Mutations in a minibinder against a bacterial oxidoreductase domain protein

The starting design was an 89-residue, three-helix minibinder that met its target, a bacterial oxidoreductase domain protein, mainly through helices 2 and 3. All structures here were computed, and each verdict on binding is a prediction drawn from a modeled interface, with nothing measured.

Target sequence: MINIGIIGFGWMGQIHAKNSTLIEDCKLKAVADLDPQKLRIAEKLYGADVYQDYRQLLDRKDINAVYVVTPATSHYQIVKDSIEANKHVLCEKPLALTPQEVNSLREIVKKSDRKFIICFPERFAISSQEAKDMIDQGVIGEIQYIRGNFRFTMKGHDVTHGEWVFDRSKGGGLILEASVHLWDFVRWLSNQEVTSVIGVAHEYMRGNSLIEDNFAAIGYLEKGGIVCIDMSGAFPKDSATDKRFEIIGSEGYIYIDEFKNYMTINSERGIDANPGMLVKGMTYKDVMWHSHVEGGAKRLQEYFIRCIKKDEEPKPGVEDGARACEISWAIMDSLKSKKLEVIKYGKCE

Starting binder: MEEMTKREFLELAEEVEERVEEVAKYLGKNGSDWDDQLFYFLMALSEMKEFVKEHPDDPEILQEVFEKFREFKETMDVILEVIEEDEES

A model of the two together, with the target as the first chain:
């Protein structure tokens, strides 16, 4: 039995709490949040012990692991304190907001015997796992081109909180806050690093905040392939979420439309069963970005619990979290320089 | 079993969305920061509505969405109750 505490009880903290109830050998013992209202919700929904000061949660010796689900500005300090308190750590993306914090976390986690996972649940979707297996078996040959998009609405409700999510100092901005998922997915699917990127963004002022609501980036893979990524948070209210991937290899391709629960594979090796085939077992639970209950998000937690029990290092780990941030920062540098930027992994300043 | 039709789901989801939007506007008008919880409820509801529209007649998929919606509504009711109790204090 692995006893967990959750630090940060906003939307994602509540998703992680709900998923924890669906996992064997996992028990939610405590919740920490600065907001007393969030603590009353935790008590009402889960009967958890509650703390305004997360350090009191960390003092509990009956808690084995903590989920760090606070705003990204606090990830560095809370992860550091959690590891020093001898807790295994699940940390929400992005890993941290600055290169200094990311580099420091690399070192802290590397020196610790505690298990660390970063929340990139796309790796754990059924369609993703099948695509990964096919790519690893050489079904489509060498990867030449990856296209990915993630487009959704942060507006069209009269109630958008919007600005902290798009404020780079508070939520990381669209590039850092959200695109880290896609860059991690590219690295994972391809077994390659992204070596350089060039990006463009649509930005505008809303009051005193600089809003980044659309961007596109082109990257190069270390073996010569090309990556095209675009994101929008500016779809109209009630628009369908658009999340698609196309992976083109020298001998075939894989196409995934996650929102329509649809995957196609086509291979010159003649191992594709039927182009346009629906992936069995893939449901809305694997692809619904804002609901995250069950599906890939649950499988990530379940995998993390298994890693703790088996004393195995989880992937994606701190290095994966760090590299996704470093790609994102190179895109931001490219917005300023208007040039292709080489990514200096581990050496960003 | 308690089957919900696509039409009944869309109507109920709209009612829930309107309630959440009214509470969120009230909090914003009183100088409160937006509660991320209410914002993400609206986004999740929007995703569910659009998913149901894109998958017209697969009963297994619709059942899963409707079960998720019931869970969200139960959770949302608790959260809104806590918010409303605090505003009455």
């Amino acid at each position: 039995m692995i006893n967990i505490g959750i630090i940060g009880f906003g939307w994602m903290g509540q998703i992680h709490a709900k998923n924890s109830t669906l996992i064997e050998d996992c028990k939610l013992k405590a919740v920490a949040d600065l907001d007393p209202q969030k603590l009353r919700i935790a008590e009402k929904l889960y009967g958890a012990d509650v703390y305004q000061d997360y350090r009191q949660l960390l003092d509990r010796k009956d808690i084995n692991a903590v989920y760090v689900v606070t705003p990204a500005t606090s990830h560095y300090q809370i992860v550091k304190d959690s590891i020093e308190a001898n807790k295994h750590v699940l940390c929400e993306k992005p890993l941290a907001l600055t290169p200094q914090e990311v580099n420091s976390l690399r070192e802290i986690v590397k020196k610790s015997d505690r298990k660390f996972i970063i929340c990139f649940p796309e790796r754990f979707a059924i369609s993703s796992q099948e695509a990964k297996d096919m790519i690893d078996q050489g079904v489509i040959g060498e990867i030449q081109y990856i296209r990915g998009n993630f487009r959704f609405t942060m507006k069209g409700h009269d109630v958008t909180h919007g600005e902290w999510v798009f404020d780079r100092s508070k939520g990381g901005g669209l590039i850092l806050e959200a695109s880290v998922h896609l860059w991690d997915f590219v690295r994972w699917l391809s077994n390659q690093e992204v070596t350089s990127v060039i990006g463009v963004a649509h930005e505008y002022m809303r009051g005193n905040s600089l809003i980044e609501d659309n961007f596109a980036a082109i990257g190069y893979l270390e073996k010569g392939g090309i990556v095209c990524i675009d994101m929008s948070g500016a779809f109209p209210k009630d628009s369908a979420t658009d999340k698609r991937f196309e992976i083109i290899g020298s001998e075939g391709y894989i196409y995934i439309d996650e929102f329509k629960n649809y995957m196609t594979i086509n291979s010159e090796r003649g191992i594709d069963a039927n182009p346009g085939m629906l992936v069995k077992g893939m449901t809305y639970k694997d692809v619904m970005w804002h609901s995250h209950v069950e599906g890939g998000a649950k499988r990530l937690q379940e995998y993390f619990i298994r890693c703790i029990k088996k004393d195995e290092e989880p992937k994606p780990g701190v290095e994966d979290g760090a590299r996704a941030c470093e790609i994102s920062w190179a895109i931001m540098d490219s917005l300023k320089s208007k040039k292709l930027e080489v990514i200096k992994y581990g050496k960003c300043e | 079993m308690e089957e919900m039709t696509k039409r009944e789901f869309l109507e109920l989801a709209e009612e829930v969305e309107e309630r959440v939007e009214e509470v969120a506007k009230y909090l914003g008008k009183n100088g409160s920061d937006w509660d991320d919880q209410l914002f993400y409820f609206l986004m999740a509801l929007s995703e569910m509505k659009e998913f149901v529209k894109e998958h017209p007649d697969d009963p297994e998929i619709l059942q899963e969405v409707f079960e998720k919606f019931r869970e969200f509504k139960e959770t949302m009711d608790v959260i809104l109750e806590v918010i409303e109790e605090d505003e009455e204090s």

Helix 2 ran from the target's W11 and H161 past H290 to F259. Helix 3 reached from the target's Y284 to the helix bearing I41, K44 and L45, while helix 1 contributed a salt bridge from E21 to the target's K237. Each mutant was compared with the incumbent, the best design up to that point.

The first mutant, E50H in helix 2, was predicted to bind the target more strongly. The glutamate had rested against the target's A240 and F259. Histidine kept A240, reached S239 and hydrogen-bonded to the backbone of the target's D238. A ring able to donate a hydrogen bond plausibly suited this acidic loop better than another carboxylate. E50H entered the incumbent.

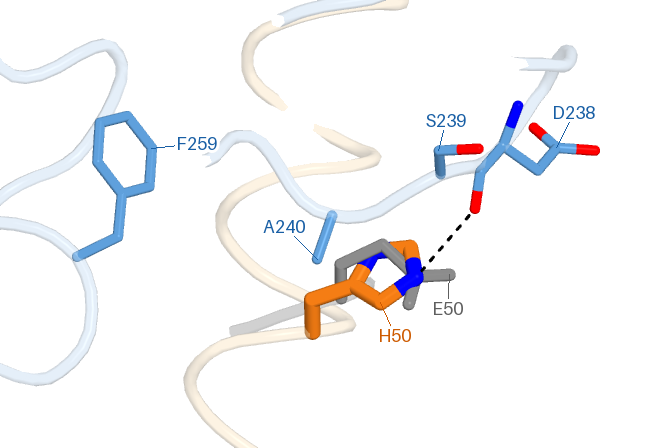
E50H beside the target's D238, S239, A240 and F259, with the old side chain gray, the new one orange and target residues blue. Here and below, any dashes link polar atoms that lie close in one sampled model; only those that persist from model to model count as bonds in the text.

With A44D in helix 2 and I79F in helix 3, the modeled complex seemed far more loosely bound. Position 44 still touched the target's W11 and position 79 still touched its I41, but the binder's F72 lost W11. An aspartate with no hydrogen-bond partner or an oversized ring could each have been costly, and the pair could not be separated. The mutant was dropped.

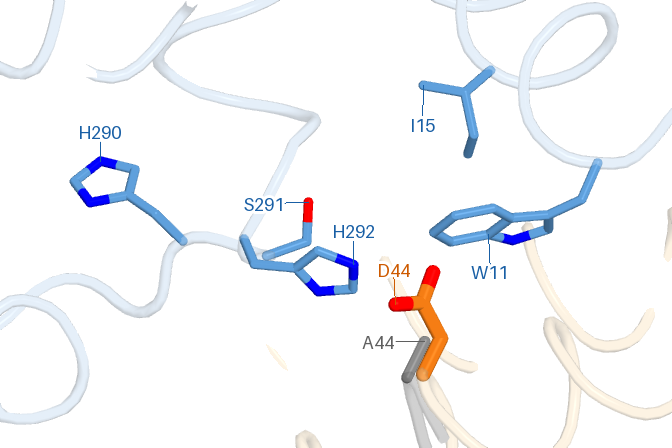
A44D near the target's W11, I15, H290 and H292.

With H55F, in the loop after helix 2, the binder held the target less firmly in the prediction. Both rings lay against the target's K260, so the contacts at this position offered little explanation. Elsewhere the binder's K68 lost the target's W289. Histidine stayed.

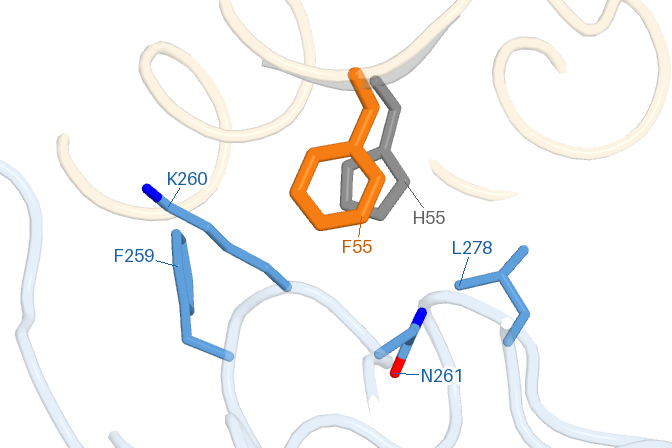
H55F with the target's F259, K260 and N261.

D36S, at the start of helix 2, was expected to weaken binding. Aspartate had leaned on the target's H161, whereas serine only grazed G162 and W164, probably too short to take its place. The incumbent stood.

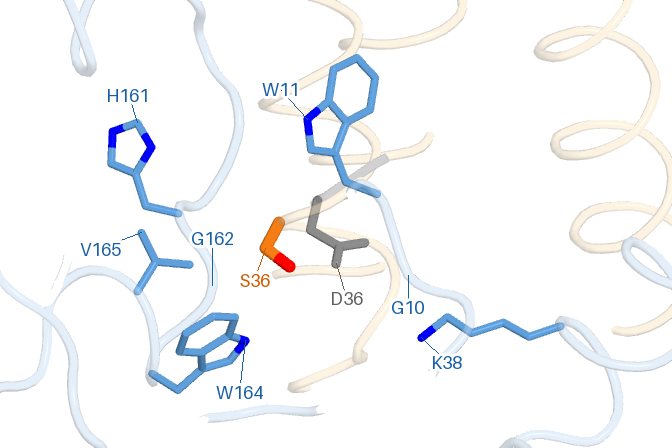
D36S among the target's W11, H161, G162 and W164.

With A44D and E47D together in helix 2, the computed complex seemed more tightly bound. Where alanine had simply touched the target's W11, D44 hydrogen-bonded to W11 and H292 and lay against V293. D47 kept the glutamate's hydrogen bond to the target's T241 and its contact with F259, but gave up the bonds to H290. The shorter side chain may have let the helix settle where D44 could find partners, though neither mutation was tested alone. Both joined E50H in the incumbent.

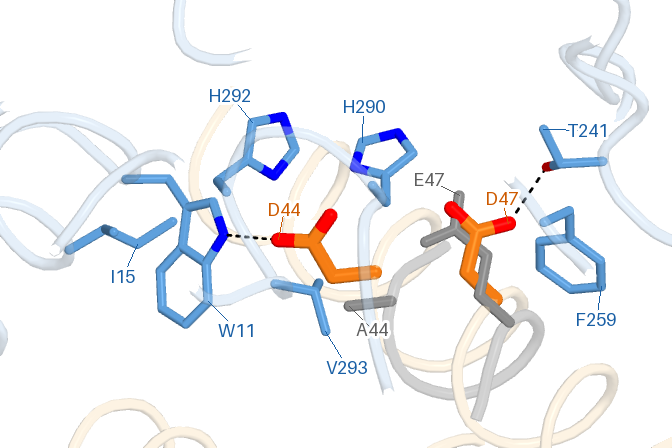
E47D and A44D with the target's W11, T241, F259, H290 and H292.

Carrying H50N and, in helix 3, E81N, the modeled binder held the target less firmly. N50 preserved the bond to the target's D238 backbone but lost contact with S239 and F259. N81 had no lasting partner, whereas the glutamate had formed a salt bridge with the target's K44. Either loss might have accounted for the result, and neither mutation was kept.

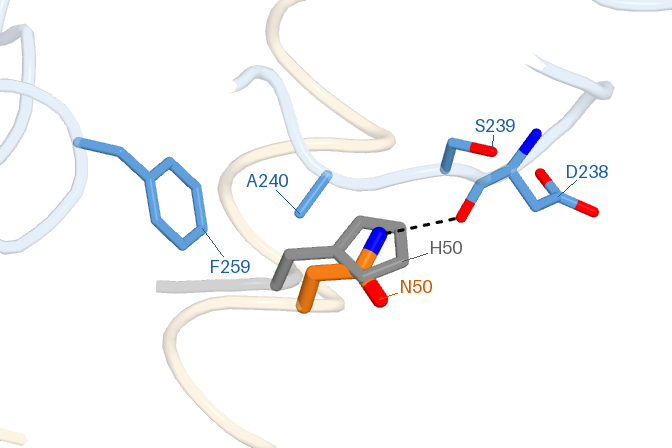
H50N against the target's D238, S239, A240 and F259.

V78L in helix 3 was predicted to bind much less strongly. Valine had nestled among the target's I41, K44 and L45, but leucine retained only L45. The binder shifted, and its D44 came away from the target's H292. The longer side chain apparently did not fit, so valine remained.

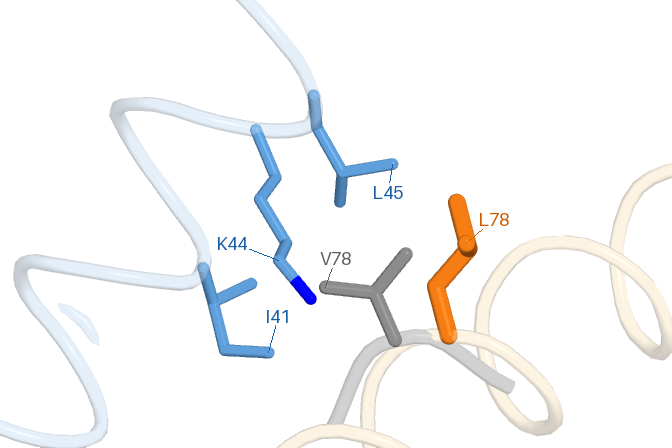
V78L facing the target's I41, K44 and L45.

With F51D in helix 2, the predicted complex seemed much looser. Phenylalanine had covered the target's F259 and N261. Aspartate instead hydrogen-bonded to the target's Y284, the binder moved, and its H50 lost the D238 backbone. A new polar bond seemed a poor exchange for aromatic packing, and the mutant was set aside.

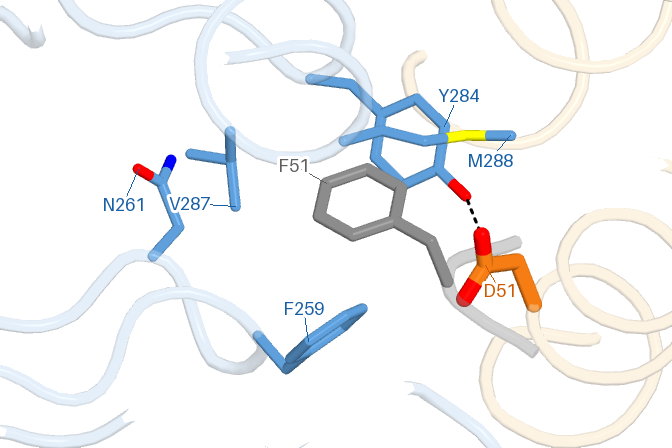
F51D with the target's F259, N261 and Y284.

With M76Q in helix 3, the binder's computed hold was far weaker. Methionine had only brushed the target's W11 and glutamine made no persistent contact, yet the binder changed position and its D44 lost the bond to the target's H292. So small a direct contact hardly explained this, although methionine may have supported the binder's own core. It was retained.

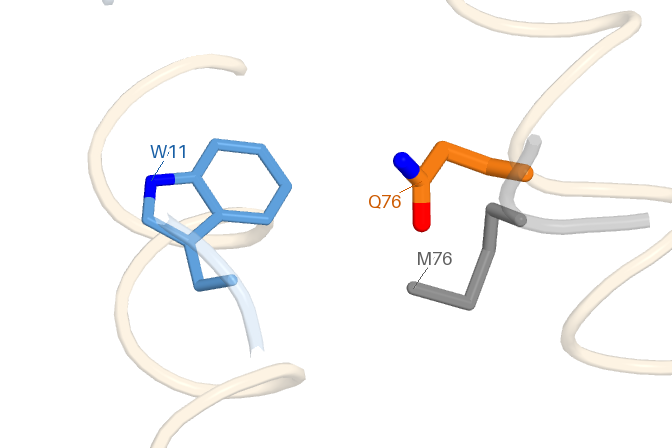
M76Q near the target's W11.

I83V, late in helix 3, was expected to bind far less strongly. Both side chains just skimmed the target's Q37, but the binder again moved and separated its D44 from the target's H292. The contacts at position 83 gave no reason why removing a methyl group mattered so much. Isoleucine stayed.

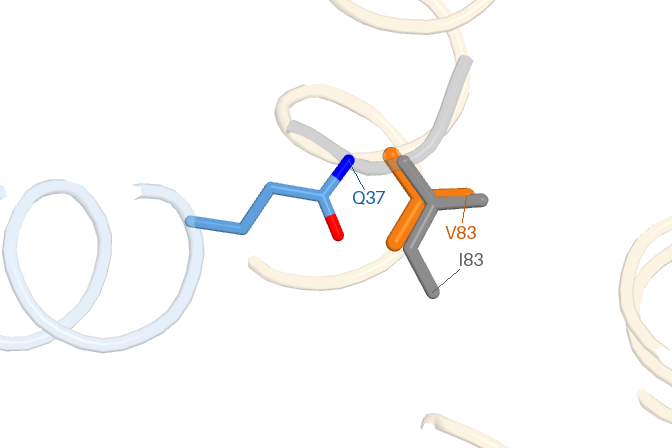
I83V beside the target's Q37.

With I79L, the modeled complex seemed far more loosely bound. Isoleucine had spanned the target's W11, Q14 and I41, while leucine reached only I41. The binder shifted and its D44 lost the bond to the target's W11. Shape evidently mattered even at equal size, which also cast suspicion on the earlier I79F without proving it responsible. The incumbent was unchanged.

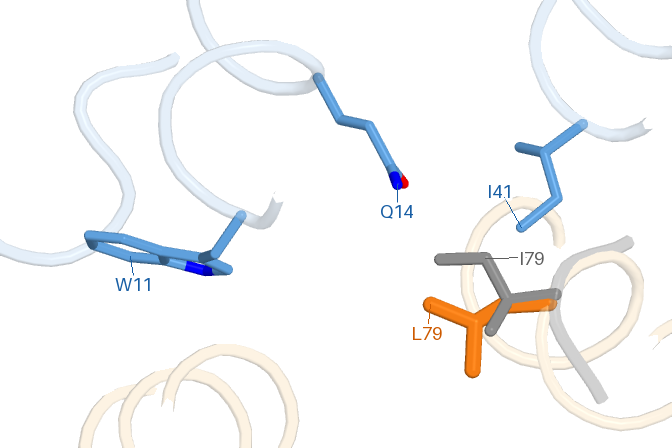
I79L with the target's W11, Q14 and I41.

With E64K in helix 3, the binder was predicted to hold the target more firmly. Glutamate had made only glancing contact with the target's V287 and M288. Lysine formed a salt bridge with the target's D286, so the charge reversal likely supplied a partner for that acid. Far from the mutation, the binder's D33 and W34 also gained contacts with the target's E163 and W164, respectively. E64K was carried forward.

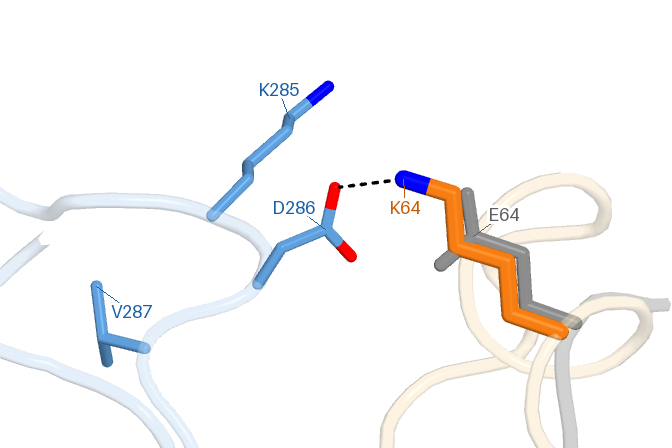
E64K alongside the target's K285, D286 and V287.

F51I was expected to bind less strongly. Isoleucine kept the target's F259 but exchanged N261 for W289. New hydrogen bonds elsewhere, including one from the binder's Y40 to the target's E177, did not compensate. Read with F51D, this suggested that hydrophobic character helped here and that the flat ring fitted best, so phenylalanine was kept.

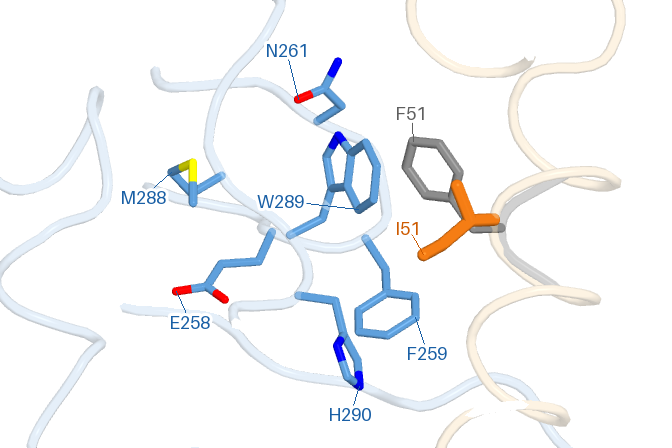
F51I among the target's F259, N261 and W289.

With D36S, now on the newer incumbent, the computed complex seemed more loosely bound. Aspartate had by then formed a hydrogen bond to the backbone of the target's W11, while serine only grazed W164. The binder's D33 and W34 also lost their recent contacts with the target's E163 and W164. In both backgrounds serine appeared unable to match the aspartate's reach, and D36 remained.

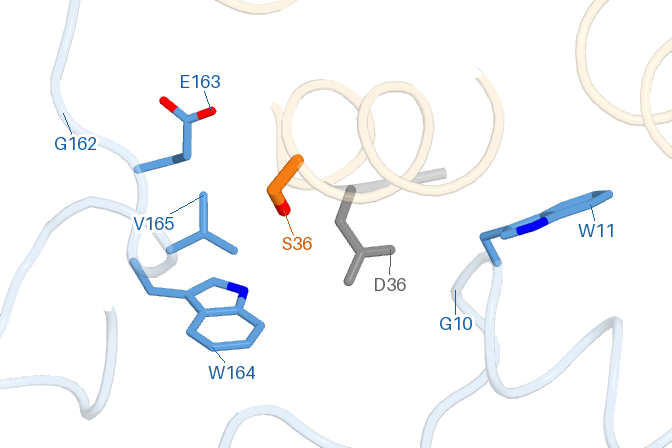
D36S near the target's W11, G162, E163 and W164.

The best design overall combined A44D, E47D, E50H and E64K. It had a confidently modeled interface and was predicted to bind far better than the start.

Final binder: MEEMTKREFLELAEEVEERVEEVAKYLGKNGSDWDDQLFYFLMDLSDMKHFVKEHPDDPEILQKVFEKFREFKETMDVILEVIEEDEES

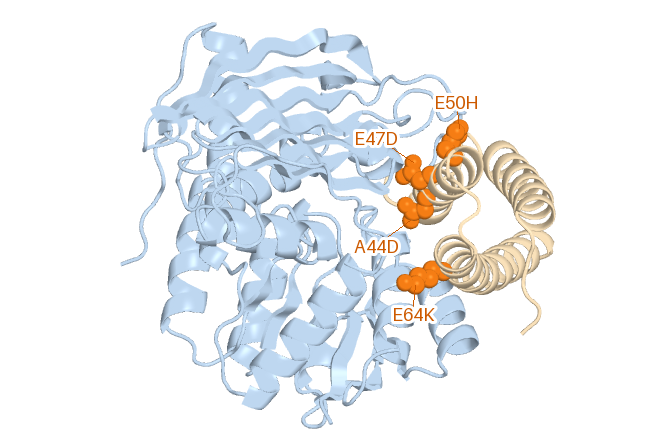
The whole final complex, with the target pale blue, the binder pale orange and side chains that differ from the start as orange spheres.

The predictions favored a binder that surrounded the target's W11 with Y40, F41, F72 and I79, and met its I41, K44 and L45 helix with beta-branched side chains, valine at 78 and isoleucine at 79. Along helix 2 they favored aspartate at 36, aspartates at 44 and 47 as a pair facing the target's W11, H292 and T241, histidine at 50 against its D238 loop, and phenylalanine at 51 on its F259. Charges fared well opposite a partner, with lysine at 64 facing the target's D286 and, less certainly, glutamate at 81 facing its K44.

The changes the predictions disfavored were leucine at 78 or 79, serine at 36, phenylalanine at 55, and loss of the ring at 51, especially to an acid. The binder's M76 and I83 were also best left alone, since replacing either displaced the modeled binder despite their slight contact with the target.